# Design review of a nanobody against a DUF4286 domain-containing protein

The target is a DUF4286 domain-containing protein from Flavobacteriales.

Target sequence: MKYGQIFSYRLEFNSKEEYMEKWVKPYAEPIAKVSGLISKVWMSNHEDLYSSFYLWETKEDLDNFMNSPIVAELAQLPFVKDLNIVSIPVVNEASEITRGI

Starting nanobody, numbered sequentially along the chain: QVQLVESGGGSVQAGGSLRLSCAASGNASDIWQYGWFRQAPGKEREGVAALIRGLGLTYYADSVKGRFTVSLDNAKNTVYLQMNSLKPEDTALYYCAAGFDINLSRVLRPSAYSYWGQGTQVTVSA

Predicted structure:
């Protein structure tokens, strides 16, 4: 069963340049190689709204990521605040109609 | 479904120590966030300590920092609260709480947790 996962957080920097340098560049390629990750959408207004949506092949793949050194490190970065992580099963039929899967 | 059972409460003199245990059963492998809360007579339930499984993150109310330690035995699905240097104002009914999601902005707030134990009484005499 595919799973959706939503990270929501604040970053204590105020520019797209710092977001790309301190957040995207260090983590995007390692995350792209995580087993069972179908896709990730990075979302930000570069002010006070930061979120990401992950699509996982299985709950086990999601759980393995949550136990990984990647998540342990990013959750402890001094500029990452108020991290909220929610995991939700995908509704396959509806998501196929709208090309979400 | 998760069931939480606290134990280890009791009476102790000020300066003493107690260790609370909370055994989780049912879908305990789905728990990512554990919390300890307390409620004194006539007061609202307040967050004491919290732990995020696997991430090495722990949180403490200012009133207990340096005296209380939260830990997890993942193999036994049991979270502990070691309470040292106890004071009369630590007297309360202590609750274990669990959540399947991580919510760090509300980690010491009851609203971040879906499952609750029945509580275990801690009484600290002067």
């Amino acid at each position: 069963m595919k799973y959706g996962q939503i990270f929501s957080y604040r970053l204590e920097f105020n520019s797209k340049e710092e977001y790309m340098e301190k957040w995207v560049k260090p983590y995007a390629e390692p995350i792209a190689k995580v087993s069972g990750l179908i896709s990730k959408v990075w979302m930000s207004n570069h002010e006070d709204l930061y979120s990401s949506f992950y699509l996982w092949e299985t709950k086990e793949d999601l759980d393995n990521f949550m136990n990984s050194p990647i998540v342990a490190e990013l959750a402890q970065l001094p500029f990452v605040k108020d991290l909220n992580i929610v995991s939700i099963p995908v509704v396959n039929e509806a998501s196929e109609i709208t090309r979400g899967i | 479904q998760v069931q939480l059972v606290e134990s280890g409460g009791g009476s102790v003199q000020a300066g003493g120590s107690l260790r609370l245990s909370c055994a989780a059963s049912g879908n305990a492998s789905d728990i990512w966030q554990y919390g300890w809360f307390r409620q004194a007579p006539g007061k609202e339930r307040e967050g004491v300590a919290a732990l995020i499984r696997g991430l090495g993150l722990t949180y403490y109310a200012d009133s207990v920092k340096g005296r209380f330690t939260v830990s997890l035995d993942n193999a036994k699905n049991t979270v502990y609260l070691q309470m040292n240097s106890l004071k009369p104002e630590d007297t309360a009914l202590y609750y274990c709480a669990a959540g399947f999601d991580i919510n760090l902005s509300r980690v010491l707030r009851p609203s971040a947790y879906s499952y609750w134990g029945q509580g275990t009484q801690v009484t600290v005499s002067a």

All structures and binding outcomes here are computed predictions, and none has been measured.

1. The first edit is Trp32Ser in the nanobody's CDR1, where the tryptophan lies against the target's helical residues Asp63, Met66 and Asn67. Predicted affinity drops sharply, so the starting design remains the current lead. The variant cannot be placed reliably on the target, probably because serine is too small to replace the indole's broad contact.

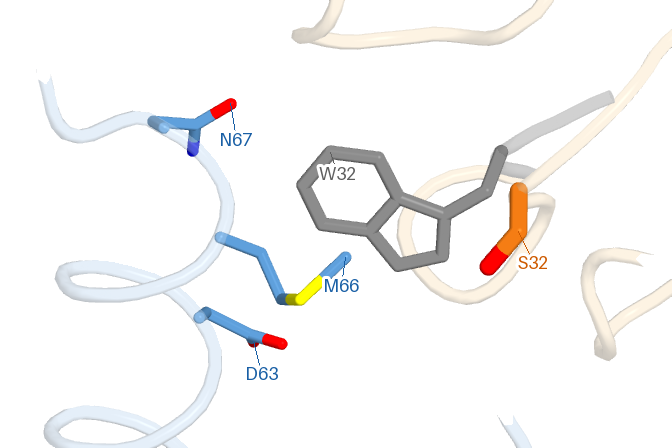
Trp32Ser beside target Asp63, Met66 and Asn67, with the old side chain gray, the new one orange and target residues blue. In every panel, a dashed line is a polar contact in that particular model; only those that persist from model to model count as bonds in the text.

2. Leu55Ile changes a CDR2 residue that touches target Val71 and Ala72 and makes a backbone hydrogen bond to target Gln76. The edit seems to leave modelled complex formation about the same and is not kept. Isoleucine loses the hydrogen bond but retains both nonpolar contacts, suggesting that the bond contributes little.

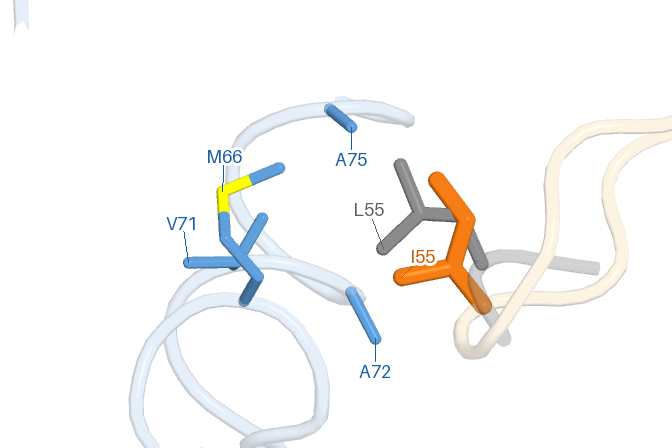
Leu55Ile beside target Met66, Val71, Ala72 and Ala75.

3. Trp32Tyr/Leu57Arg/Ser114Ala alters the helix-facing tryptophan, a CDR2 leucine resting on target Gln76, and a CDR3 serine with no lasting target contact. Predicted binding worsens greatly, and the edits are dropped. Tyr32 hydrogen-bonds to target Asp63 and still meets Met66, Arg57 only grazes target Ala75 and Gln76, and Ala114 stays unengaged. Reduced packing at 32 or 57 could be responsible.

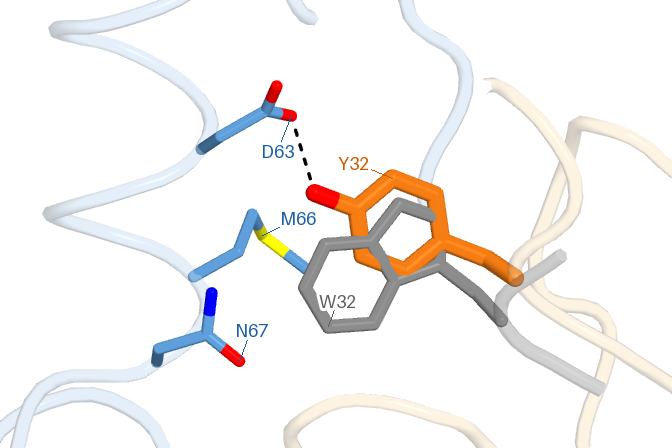
Trp32Tyr beside target Asp63, Met66 and Asn67.

4. Trp32Thr/Leu57Trp shrinks the side chain over target Asp63, Met66 and Asn67 and enlarges the one on target Gln76. The variant is expected to bind far more weakly than the current lead and is set aside. No dependable complex emerges. As in step 1, losing the indole may be enough, so the effect of Trp57 is unknown.

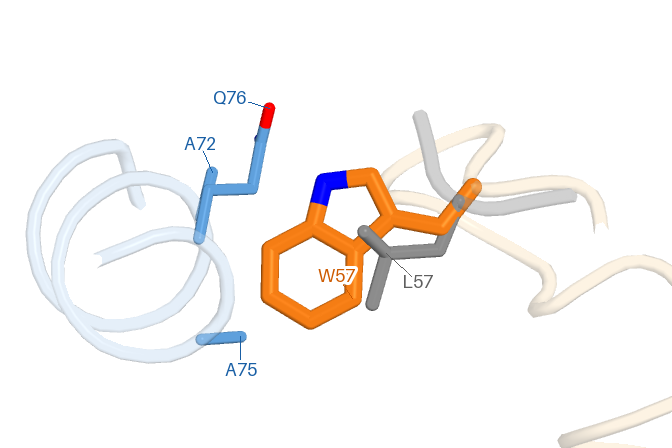
Leu57Trp, laid onto the earlier design's pose, beside target Ala72, Ala75 and Gln76.

5. Gly54Gln adds a side chain where CDR2 just brushes target Asn67. With this edit, predicted binding is severely weakened, and glycine stays. The variant has no well-defined placement. There may be little room here, or the loop may need a backbone shape that glycine adopts most easily.

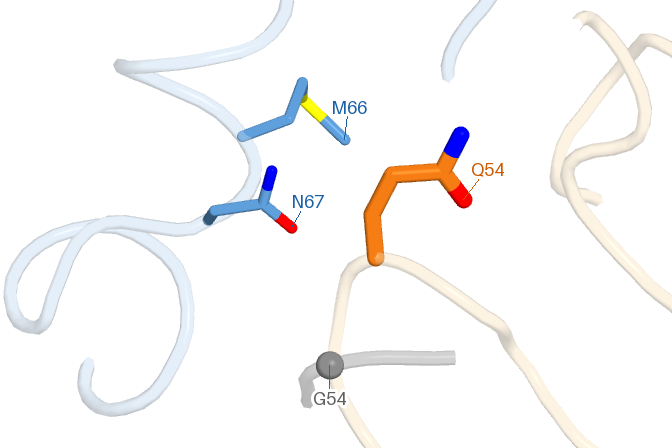
Gly54Gln beside target Met66 and Asn67.

6. Gly54Ala/Leu55Val/Leu57Val replaces the glycine near target Asn67 and shortens the leucines that reach target Val71, Ala72 and Gln76. Computed affinity falls steeply, and the current lead stands. Ala54 meets target Met66, Val55 keeps target Ala72 but loses Val71, and Val57 still touches target Gln76. A need for glycine at 54 would fit both this step and step 5, though the valines may contribute.

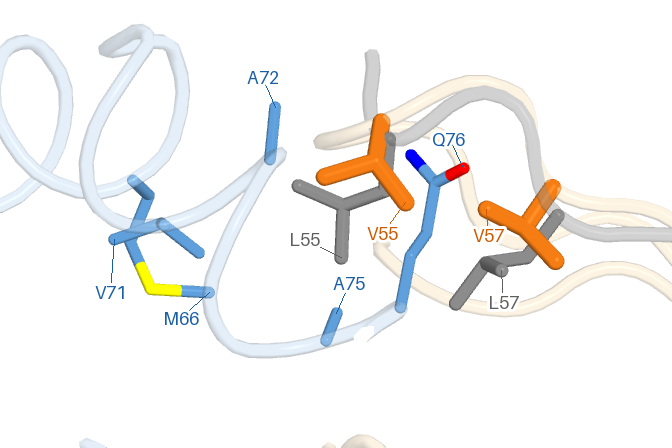
Leu55Val/Leu57Val beside target Val71, Ala72 and Gln76.

7. Ile102Val trims a CDR3 residue that both rests against Ile85 on a target strand and pairs with its backbone. The edit appears to favor complex formation in the prediction, and the variant becomes the current lead. Val102 keeps both interactions and adds a backbone hydrogen bond to target Asn84. The loop may sit better along the strand in this design.

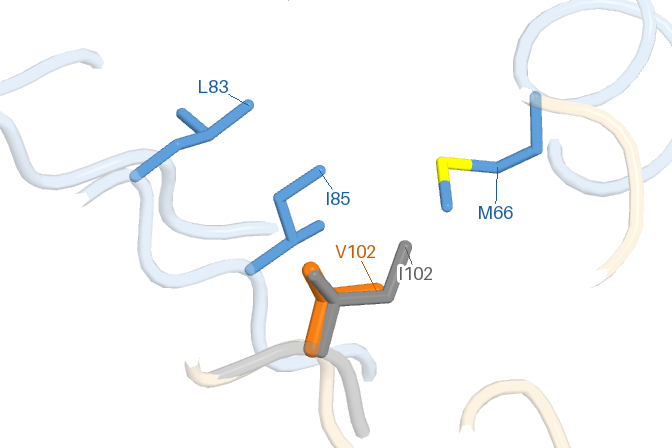
Ile102Val beside target Met66, Leu83 and Ile85.

8. Leu55Pro/Ser105Gly replaces the leucine that touches target Val71 and bonds to Gln76, along with a CDR3 serine lying on target Asp82. Predicted binding holds roughly level, and neither edit is adopted. Pro55 contacts target Ala72, while Gly105 only skims target Asp82 and Leu83. Both edits may be neutral, or a stiffer CDR2 may offset a looser CDR3.

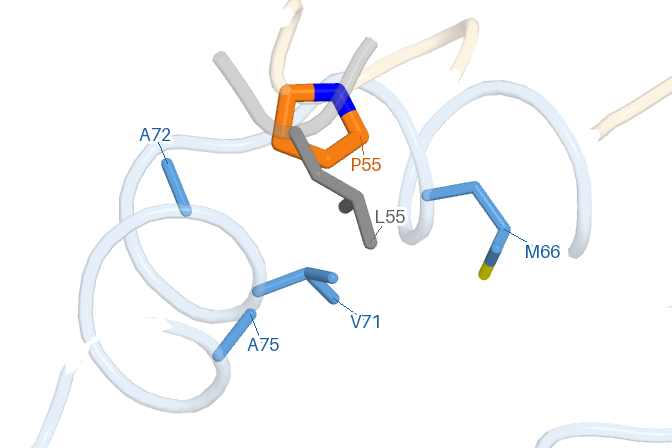
Leu55Pro beside target Met66, Val71, Ala72 and Ala75.

9. Ser29Thr/Leu55Pro/Asp101Thr spans all three binding loops: Ser29 grazes target Lys59, Leu55 meets target Val71 and Gln76, and Asp101 lies against target Val86. One would expect this variant to bind more tightly, and it becomes the current lead. Thr29 makes a backbone hydrogen bond to target Lys59, Pro55 covers target Met66, Val71 and Ala72, and Thr101 lightly touches target Ile85 and Val86. Binder Trp32 also reaches target Leu62, although binder Arg53 now approaches the similarly charged Lys59. Better helix packing or removing a charge beside Val86 could explain the gain, but no edit is isolated.

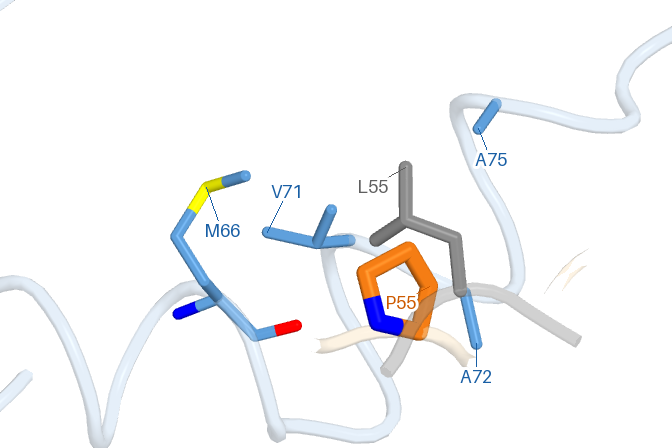
Leu55Pro with target Met66, Val71, Ala72 and Ala75.

10. Trp32Tyr/Pro55Leu/Val102Ile changes the residues on target Leu62, Asp63 and Met66, on target Met66, Val71 and Ala72, and on target Asn84 and Ile85, respectively. When these edits enter the current lead, modelled binding is greatly weakened, so none is retained. Tyr32 trades packing for hydrogen bonds to target Lys59 and Asp63, and Leu55 loses target Ala72. Ile102 keeps all of valine's contacts, so the Asn84 bond does not require valine. Together with step 3, this suggests that polar contacts cannot replace the indole, though losing proline may also matter.

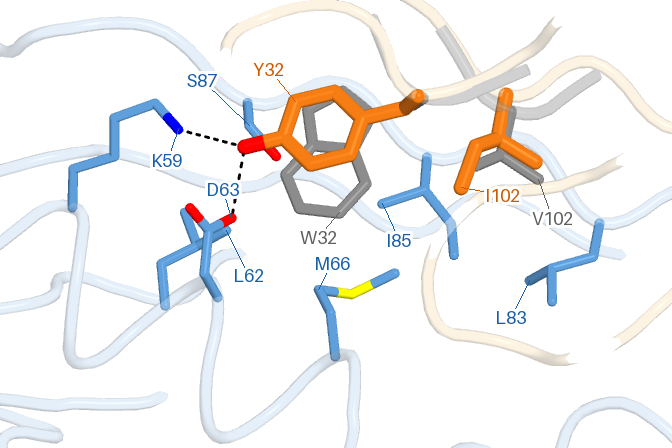
Trp32Tyr/Val102Ile beside target Lys59, Leu62, Asp63, Met66 and Ile85.

11. Tyr34Trp/Val102Ile enlarges a CDR1 residue with no persistent target contact and the CDR3 residue bonded to target Asn84 and Ile85. Predicted affinity goes up, making this the current lead. Trp34 also makes no persistent contact, and Ile102 preserves the strand interactions. Binder Arg53 leaves target Lys59 and forms a salt bridge with target Asp63, while Thr29 loses its backbone bond to Lys59 and Pro55 loses target Met66. The edited residues' own contacts do not explain the gain. They may shift the loops so that attraction replaces charge repulsion.

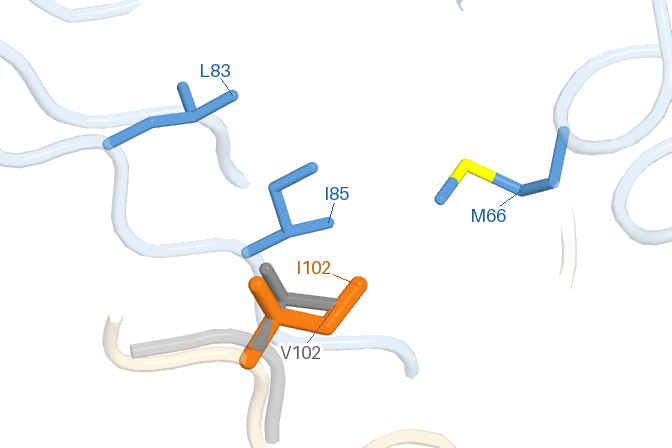
Val102Ile beside target Met66, Leu83 and Ile85.

12. Pro55Leu/Thr101Ser alters the residues resting on target Val71 and Val86. Relative to the current lead, the pair is predicted to disfavor complex formation strongly and is discarded. Leu55 still reaches Val71, but Ser101 only brushes target Ile85 and Val86, and binder Arg53 loses its salt bridge. Proline may help position CDR2 in this design, and threonine's methyl group may suit Val86.

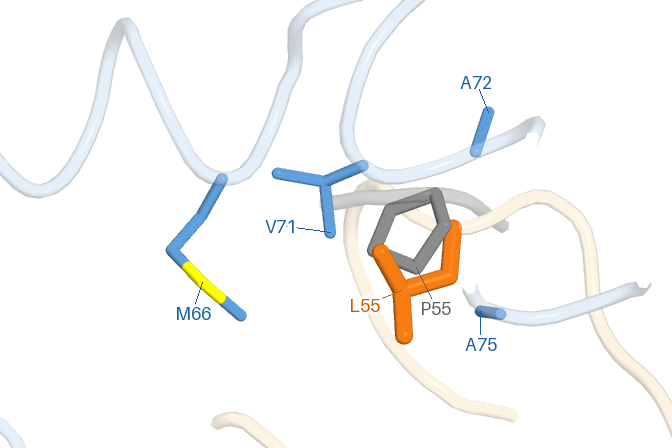
Pro55Leu beside target Met66, Val71, Ala72 and Ala75.

13. Thr101Val/Ser105Leu puts nonpolar side chains at the positions touching target Val86 and Asp82. Computed binding holds about steady, and the current lead is unchanged. Both contacts persist. Valine resembles threonine in shape, so the hydroxyl at 101 seems dispensable, and position 105 appears to have room for leucine.

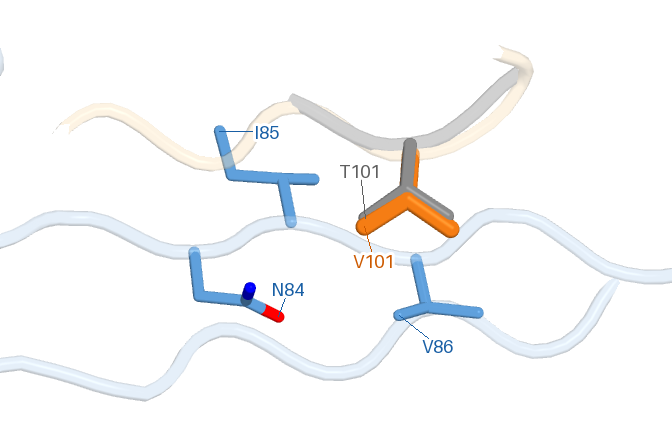
Thr101Val beside target Asn84, Ile85 and Val86.

14. Arg53Thr/Ile102Gln/Asn103His replaces the arginine paired with target Asp63, the isoleucine along target Asn84 and Ile85, and an asparagine grazing target Leu83 and Asn84. The variant is expected to bind much more weakly and is not kept. Its position on the target is uncertain. Losing the salt bridge and putting a polar amide against Ile85 are both plausible causes.

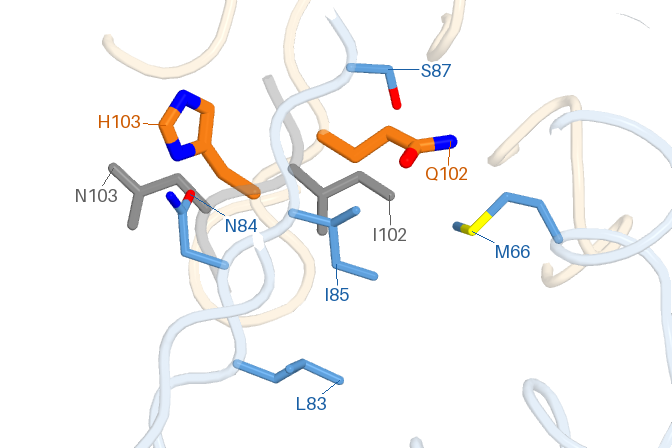
Ile102Gln/Asn103His beside target Leu83, Asn84 and Ile85.

15. Thr101Leu/Leu104Trp/Ser105Arg enlarges three CDR3 residues that contact target Val86, Leu83 and Asp82, respectively. Leu104 also pairs with the Leu83 backbone. With these edits, predicted binding is far weaker, and the current lead stays. No reliable arrangement is found. The added bulk may keep CDR3 from approaching closely enough for backbone pairing.

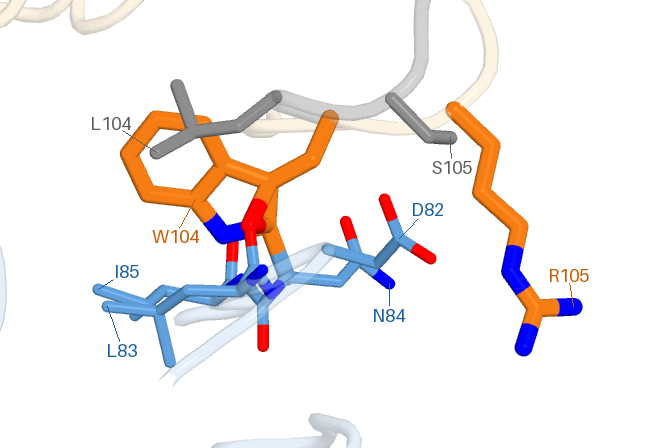
Leu104Trp/Ser105Arg beside target Asp82, Leu83, Asn84 and Ile85.

16. Arg53Phe/Pro55Trp/Leu104Gly changes the binder's partners for target Asp63, Val71 and Leu83. Predicted affinity goes down sharply, and the edits are rejected. The complex is too uncertain to assign contacts. The lost charge, crowding at 55 and the missing leucine side chain could each contribute.

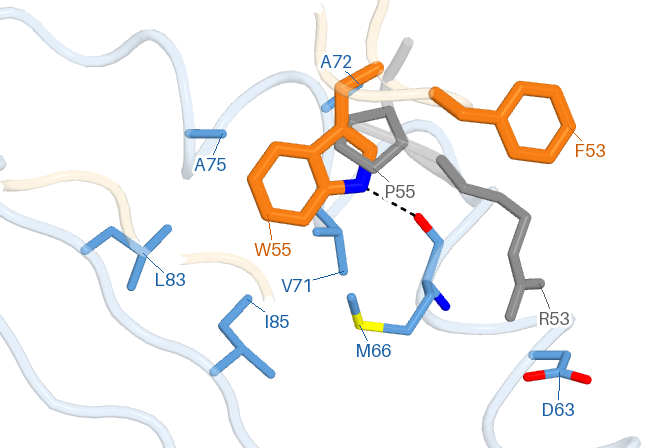
Arg53Phe/Pro55Trp beside target Asp63, Met66, Val71 and Ala72.

The best design comes from step 11 and carries Ser29Thr/Tyr34Trp/Leu55Pro/Asp101Thr, with position 102 back at isoleucine. It is predicted to bind far better than the start, and its interface is modelled with confidence.

Final sequence: QVQLVESGGGSVQAGGSLRLSCAASGNATDIWQWGWFRQAPGKEREGVAALIRGPGLTYYADSVKGRFTVSLDNAKNTVYLQMNSLKPEDTALYYCAAGFTINLSRVLRPSAYSYWGQGTQVTVSA

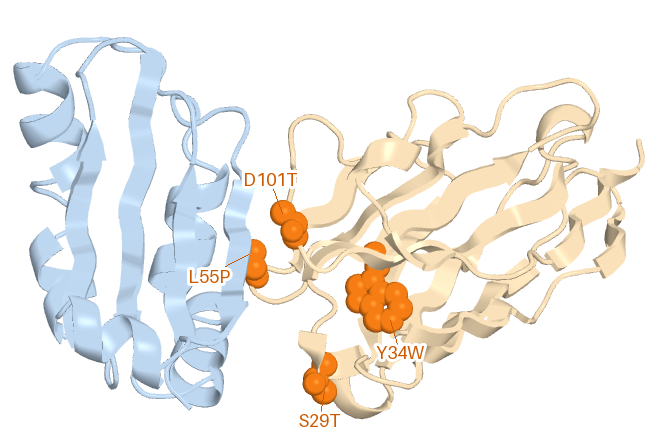
The final complex, with the target pale blue, the binder pale orange and side chains that differ from the start as orange spheres.

The predictions favor a binder that engages both the target's helices and its strand. On the helical side, they favor Trp32 over target Leu62, Asp63 and Met66, with nonpolar Pro55 and Leu57 against target Val71 and Gln76. Complementary charges flank this packing: binder Asp30 pairs with target Lys59, which also hydrogen-bonds to binder Thr29, and binder Arg53 pairs with target Asp63, perhaps helped indirectly by Trp34.

Along the strand and the loop before it, they favor medium-sized hydrophobic residues at binder positions 102 and 104, whose backbones pair with target Ile85 and Leu83. Threonine or valine suits position 101 against target Val86, and serine or leucine fits at 105 beside target Asp82. They disfavor every tested variant that replaces Trp32 or Gly54. On the less direct evidence of combined edits, they also disfavor removing Arg53, making 102 polar, or greatly changing the size of 104.